# Shaping a nanobody against Mini-ribonuclease 3

The target is Mini-ribonuclease 3 from Aerococcaceae, or possibly one domain of it. The site is an acidic surface of helices and an adjoining loop.

Target sequence: MQQPSRNNQEIQLLNGAALAYVGDAVYELAVRQHVIHAGKTQANQLHRAAIHYVSAIKQAQVMRAWLQEDGLLTSEEIQIYKRGRNHKANTKAKNASIGDYRQATGFEALIGWLALTGQDQRAQTLIQHAIEDLDQEEE

Starting nanobody: QVQLQESGGGLVQPGGSLRLSCAASGTIVSKTILGWYRQAPGKERELVASIFRSGNLSYAESVEGRFTISRDNVKNTLYLQMNSLKPEDTAMYYCRDFTRKSWGQGTQVTVSS

Structure prediction before any mutation:
């Protein structure tokens, strides 16, 4: 029962928006799992807790910190981030600057690319860093 | 103030093992995000392993299955057990406290035949 595998060259052709489309879902799922494990059970509590991680402003904050952390991201990962960051200039999320929106799109493109290329452990490493960084903010 | 002191580096044959230690003061290893970076001559620094406050672990693909990160909360010390060492593992290894943004001074690992 073999299906044709999609190789990394096909994924390399995806634009930043397509990568971010996937990364948005991957990151959101991880955040929702984290929020559930923190003990929230009511829908309004879950939604409010998740916003602390998934908003464009918070994603941008994490992305900037990652870029400043020497050695965290590989050169290839930085190029994928730039593909997301550079893809759109005329759309922004509610309550976010265009700069924050672009950073957030780069963040999601990186996560999406990792997931699509089968680098799930690496994606979870970066997501765990994001969650833990944002949790420190609340302390 | 946070101080991180690495030790345990040295010269080892390919296939050998070393255990690196990072003794911490001014921070509590169970309440911080910790990791090991390495930097070989002429190369960029790279993250090798992380241990999170949750206890979750992560590893670079190049070391997965050979290296193990751990911590001892009583001794307030971070470890990196390195098995099946290869010449490409030769580098200066640094302890990193991601929470306090602190670096150790590094310990040299040299793997040569």
């Amino acid at each position: 029962m073999q299906q044709p595998s999609r190789n990394n060259q096909e994924i390399q052709l995806l634009n930043g928006a397509a990568l971010a489309y996937v990364g948005d879902a991957v990151y959101e799922l991880a955040v929702r799992q984290h929020v559930i494990h923190a003990g929230k059970t009511q829908a309004n509590q879950l939604h409010r807790a998740a916003i602390h991680y998934v908003s464009a402003i918070k994603q941008a904050q994490v992305m900037r910190a990652w870029l400043q952390e020497d050695g965290l991201l590989t050169s290839e990962e930085i190029q994928i981030y730039k593909r997301g960051r550079n893809h759109k200039a005329n759309t922004k999320a509610k309550n976010a600057s265009i700069g924050d929106y672009r950073q957030a799109t780069g963040f999601e493109a990186l996560i999406g690319w990792l997931a699509l290329t089968g680098q799930d452990q690496r994606a979870q490493t970066l997501i765990q860093h994001a969650i833990e960084d944002l949790d420190q903010e609340e302390e | 103030q946070v101080q991180l002191q690495e030790s345990g580096g040295g010269l080892v044959q390919p296939g050998g093992s070393l255990r690196l230690s990072c003794a911490a003061s001014g921070t509590i290893v169970s309440k911080t995000i910790l990791g090991w970076y390495r930097q070989a001559p002429g190369k960029e620094r790279e993250l090798v392993a992380s241990i999170f406050r949750s206890g979750n672990l992560s590893y670079a693909e190049s070391v997965e299955g050979r290296f193990t990160i751990s911590r001892d909360n009583v001794k307030n010390t971070l470890y990196l057990q390195m098995n099946s060492l290869k010449p490409e593992d030769t580098a200066m290894y640094y302890c990193r406290d991601f929470t306090r943004k602190s670096w150790g001074q590094g310990t040299q690992v040299t793997v040569s035949s």

Numbering is sequential along each chain and follows no antibody scheme. The target's loop carries Glu69 and Asp70, and a helix presents Thr125, Gln128, His129, Glu132, Asp133 and Gln136. Every structure and binding outcome here is computed rather than measured. Each mutant is built on the running best, initially the starting nanobody, and compared with it.

## CDR2 and CDR3 across the helix and loop

The binder's Ser58, in CDR2, rests against target Thr125 and hydrogen-bonds to it. Is S58D tolerated without loss of affinity?

Result: No, predicted affinity falls sharply, and no reliable pose emerges. An added negative charge may be unwelcome near this acidic surface.

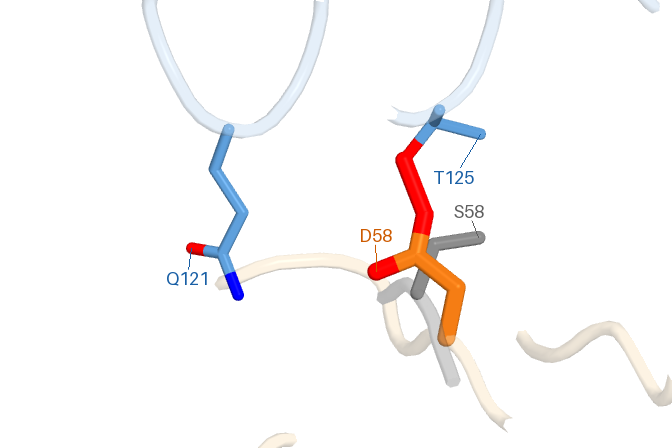
S58D near target Gln121 and Thr125, with the old side chain gray, the new one orange and target residues blue. These views use one predicted model apiece and draw its polar contacts as dashes; a bond that most other predictions lack is treated as absent in the text.

The binder's Leu57, in CDR2, has no lasting target contact, while its Phe98, in CDR3, lies against target Glu69 and His129. Would a mutant with L57I and F98I be preferred over the running best?

Result: No, the running best is predicted to bind far better. The mutant cannot be placed with confidence. Losing the aromatic ring is a plausible cause, but the two mutations are not tested separately.

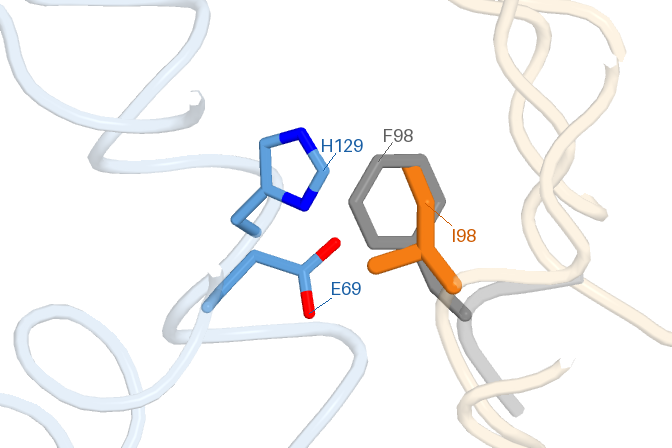
F98I beside target Glu69 and His129.

Consider N56D with R96K. The binder's Asn56, in CDR2, only grazes target Gln128, and its Arg96, in CDR3, forms a salt bridge with target Glu69. Does the pair raise, lower or preserve binding?

Result: It greatly lowers predicted binding. Asp56 still grazes Gln128, and Lys96 keeps the bridge while bonding to the backbone of target Asp70. However, the binder's Tyr37, Ser50 and Ser54 each lose a hydrogen bond to the target, suggesting that one or both mutations disturb the wider fit.

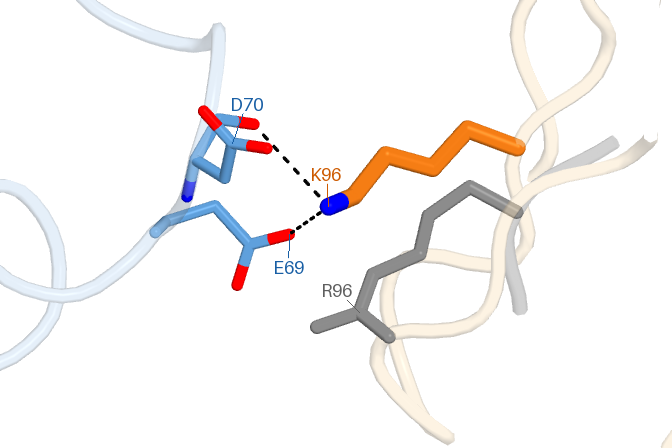
R96K beside target Glu69 and Asp70.

Now take S58L with F98Y, replacing the serine on target Thr125 and the phenylalanine on target Glu69 and His129. Good idea or bad idea for binding?

Result: Good idea; predicted affinity rises, and this mutant becomes the running best. Leu58 spreads across target Thr125, Gln128 and His129. Tyr98 keeps the ring's contacts and adds a hydrogen bond to target Asp133. Elsewhere on the binder, Asn56 gains a hydrogen bond to target Glu132, while Ser50 and the Ser54 backbone each lose one. Broader packing, the new hydroxyl or both could account for the gain.

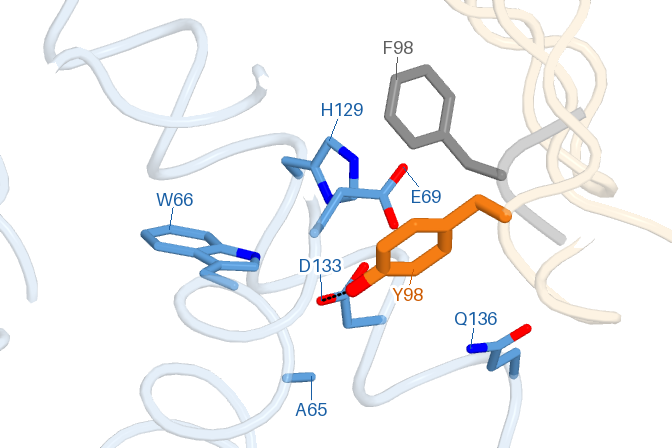
F98Y among target Glu69, His129, Asp133 and their neighbors.

The binder's Tyr98 now touches target Glu69, His129 and Asp133. Does Y98R leave binding better or worse than in the running best?

Result: Far worse in the prediction, with no dependable pose. Arginine complements the nearby acids in charge, but probably cannot reproduce the ring's fit.

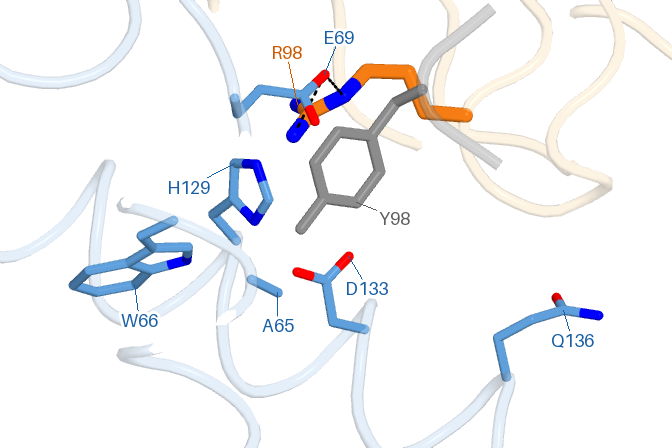
Y98R with target Glu69, His129 and Asp133.

## Polar side chains facing the acidic surface

The binder's Leu58 covers target Thr125, Gln128 and His129, and its Lys101, in CDR3, forms a salt bridge with target Glu69. Are L58R and K101R tolerated together?

Result: No, much of the predicted affinity is lost. Arg58 lies against target Gln124 and Thr125, leaving Gln128 and His129, while Arg101 finds no stable partner. The lost leucine packing and the missing bridge may both matter.

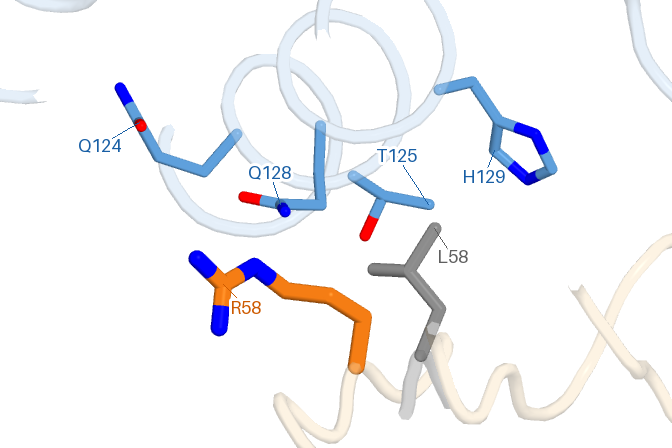
L58R along target Gln124, Thr125, Gln128 and His129.

The binder's Ser54, in CDR2, hydrogen-bonds to target Glu132. Would the S54G mutant be preferred for engaging the target?

Result: No, the running best is expected to bind far better, and the mutant's placement is uncertain. Glycine removes the hydroxyl and frees the backbone, which may loosen the loop.

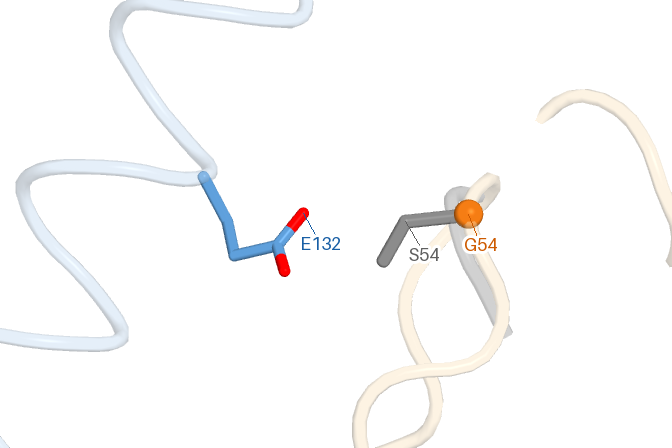
S54G near target Glu132, with the mutant laid onto the earlier design's pose.

Consider R96E with T99Q, both in CDR3. Arg96 pairs with target Glu69, and Thr99 hydrogen-bonds to target Gln136. Does binding rise, fall or hold?

Result: Computed binding falls steeply, leaving no trustworthy pose. Repulsion between Glu96 and target Glu69 is a likely cause, though the longer Gln99 may contribute.

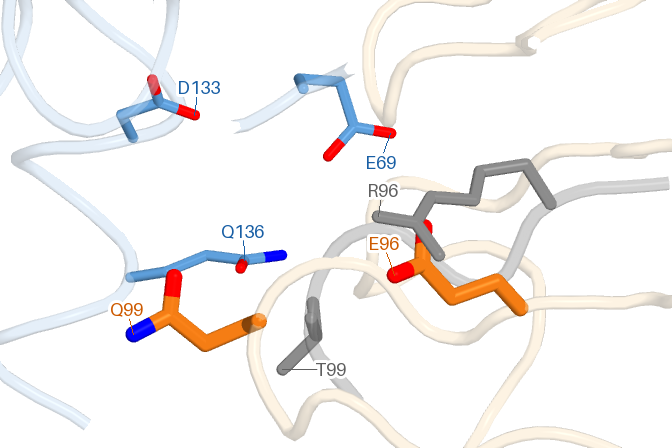
R96E and T99Q with target Glu69, Asp133 and Gln136.

In CDR2, Arg53 bonds to the backbone of target Gln136 and leans on that residue and Glu139, while the binder's Asn56 bonds to target Glu132. Is R53V with N56R a good idea or a bad one?

Result: A bad one; predicted binding drops heavily, and no convincing complex appears. Valine lacks arginine's reach and charge, and an arginine at 56 may not fit, but their effects cannot be separated.

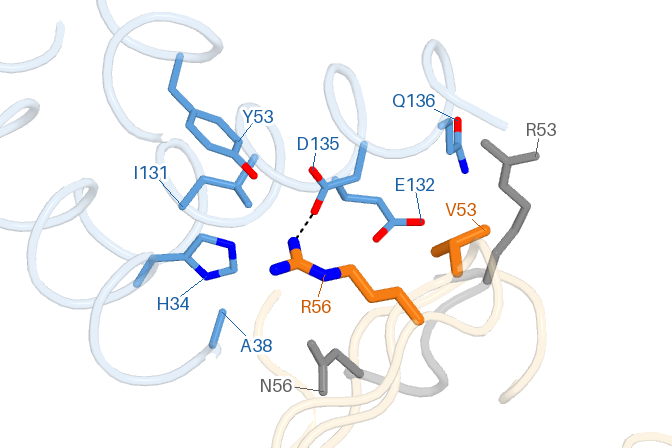
R53V and N56R with target residues including Glu132, Asp135 and Gln136.

## Packing against the helix

The binder's Tyr98 rests on target Glu69 and His129 and hydrogen-bonds to Asp133. Does Y98L leave binding better or worse?

Result: Much worse, as modelled, with no settled pose. Leucine offers neither ring nor hydroxyl, so hydrophobicity alone seems insufficient here.

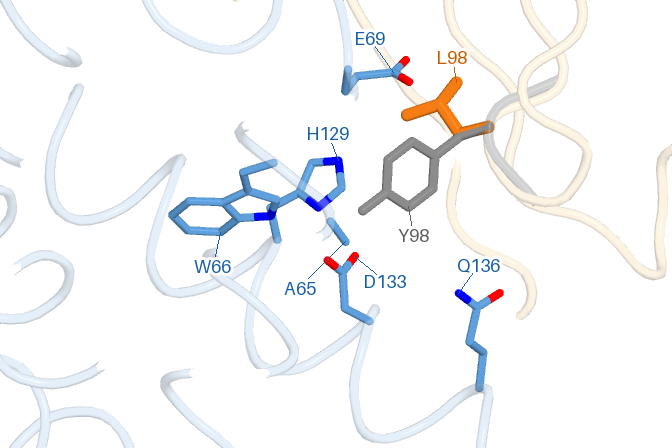
Y98L near target Glu69, His129 and Asp133, with the mutant laid onto the earlier design's pose.

The binder's Ile33, in CDR1, sits against target Gln136 in the running best. Is I33H tolerated without loss of affinity?

Result: No, the predicted loss is large. A polar ring may suit this spot poorly, but there are no reliable contacts to explain the result.

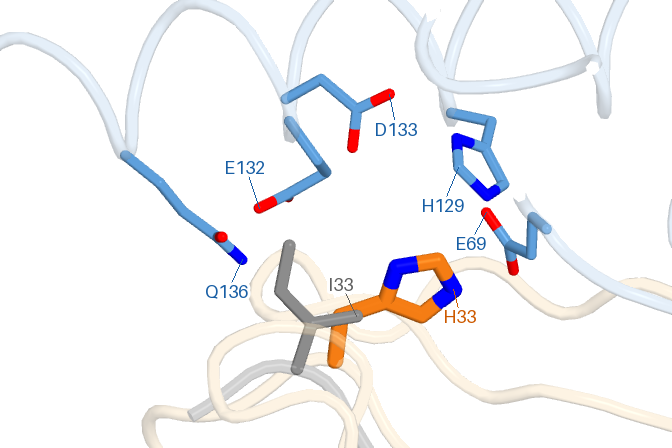
I33H with target residues including Glu132, Asp133 and Gln136.

The binder's Phe52, in CDR2, presses on target His129 and Glu132. Would the F52L mutant be preferred over the running best?

Result: Yes, it is predicted to bind better, and F52L joins S58L and F98Y in the running best. The pose shifts, placing Leu52 against target Gln128 and His129. The binder's framework Leu47 gains a backbone-to-backbone hydrogen bond with target Asp70, and the backbone of its Arg53 bonds to target Glu132. Some framework contacts go, including the bond from Glu44 to target Ser75. The smaller side chain plausibly lets the nanobody settle more favorably.

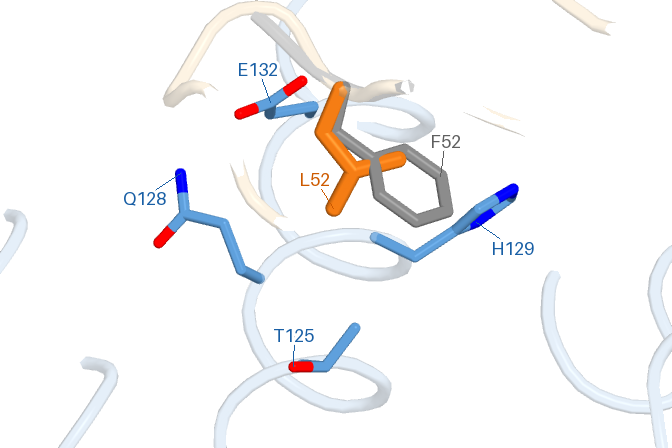
F52L near target Gln128, His129 and Glu132, with the earlier binder laid onto the mutant's pose.

## Around target Glu69 and Thr125

Consider Y98K, replacing the tyrosine that still contacts target Glu69, His129 and Asp133. Does it raise, lower or preserve binding?

Result: It lowers predicted binding severely. Lys98 forms a salt bridge with target Glu69 and a hydrogen bond with His129, but loses Asp133. The binder's Arg96 and Arg53 lose their bridges to target Glu69 and Asp135, respectively. Lysine seems to take over an existing partner while giving up the ring's packing.

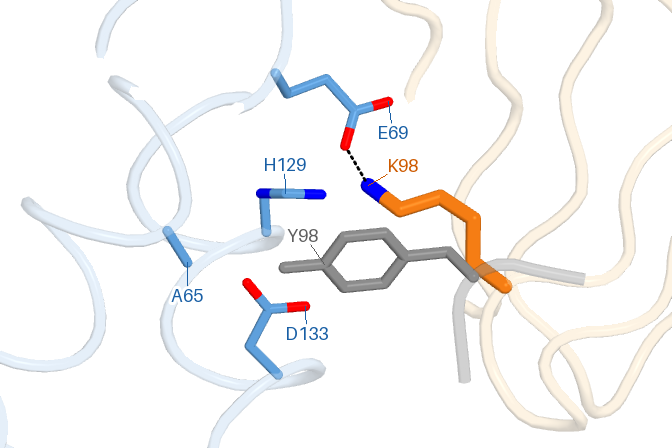
Y98K beside target Glu69, His129 and Asp133.

R96L with Y98G replaces the arginine paired with target Glu69 and the tyrosine spanning target Glu69, His129 and Asp133. Good idea or bad idea?

Result: Bad idea; expected binding drops greatly, and the pose is unresolved. Removing both charge and ring probably leaves CDR3 little to hold with.

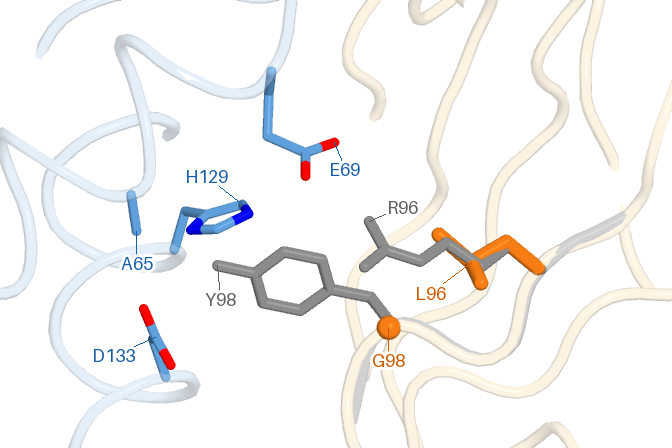
R96L and Y98G near target Glu69, His129 and Asp133, with the mutant laid onto the earlier design's pose.

The binder's Asn56 now touches target Thr125 and hydrogen-bonds to it. Does N56T leave binding better or worse?

Result: Neither; predicted binding looks about equal, and the running best keeps Asn56. Thr56 touches Thr125 without the hydrogen bond, while the binder's Leu52 gains contact with target Glu132. The bond may be worth little, or the added packing may offset it.

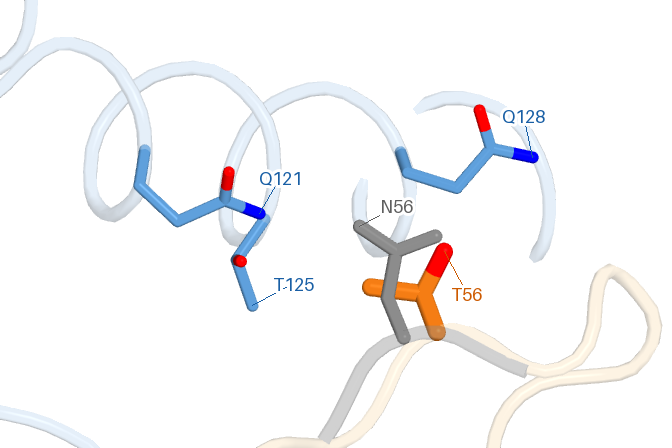
N56T beside target Gln121, Thr125 and Gln128.

## The whole interface

The best design overall carries F52L, S58L and F98Y. Its interface is modelled with confidence, and it is predicted to bind far better than the starting nanobody.

Final sequence: QVQLQESGGGLVQPGGSLRLSCAASGTIVSKTILGWYRQAPGKERELVASILRSGNLLYAESVEGRFTISRDNVKNTLYLQMNSLKPEDTAMYYCRDYTRKSWGQGTQVTVSS

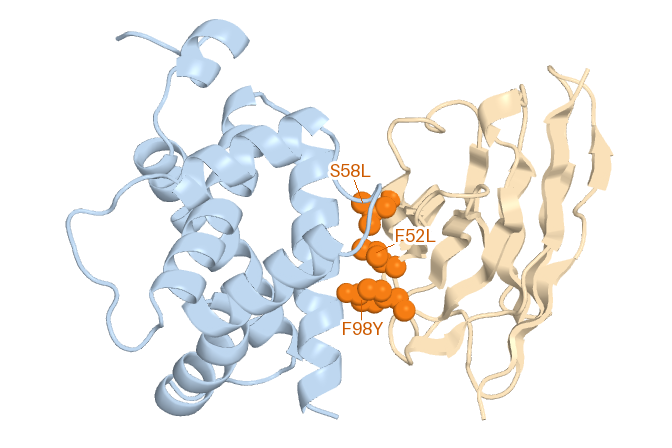
The final complex, with the target pale blue, the binder pale orange and side chains that differ from the start as orange spheres.

What does this target want from a binder? In CDR3, the predictions favor Arg96 paired with target Glu69, and Tyr98 with its ring on target Glu69 and His129 and its hydroxyl on Asp133. Along the helix, they favor medium-sized aliphatic side chains on the binder: Ile33, Leu52 and Leu58. They also favor keeping its Ser54 and Arg53, which engage target Glu132 and, for the arginine, Asp135. Binder position 56 accepts asparagine or threonine. Support for Arg53, Arg96 and the choice of leucine at 58 comes from paired mutations, so it is less certain.

The predictions argue against aspartate at binder position 58, glycine at 54, histidine at 33, and leucine, lysine or arginine at 98. Although the site is acidic, they favor a close fit that preserves the existing salt bridges over simply adding positive charge.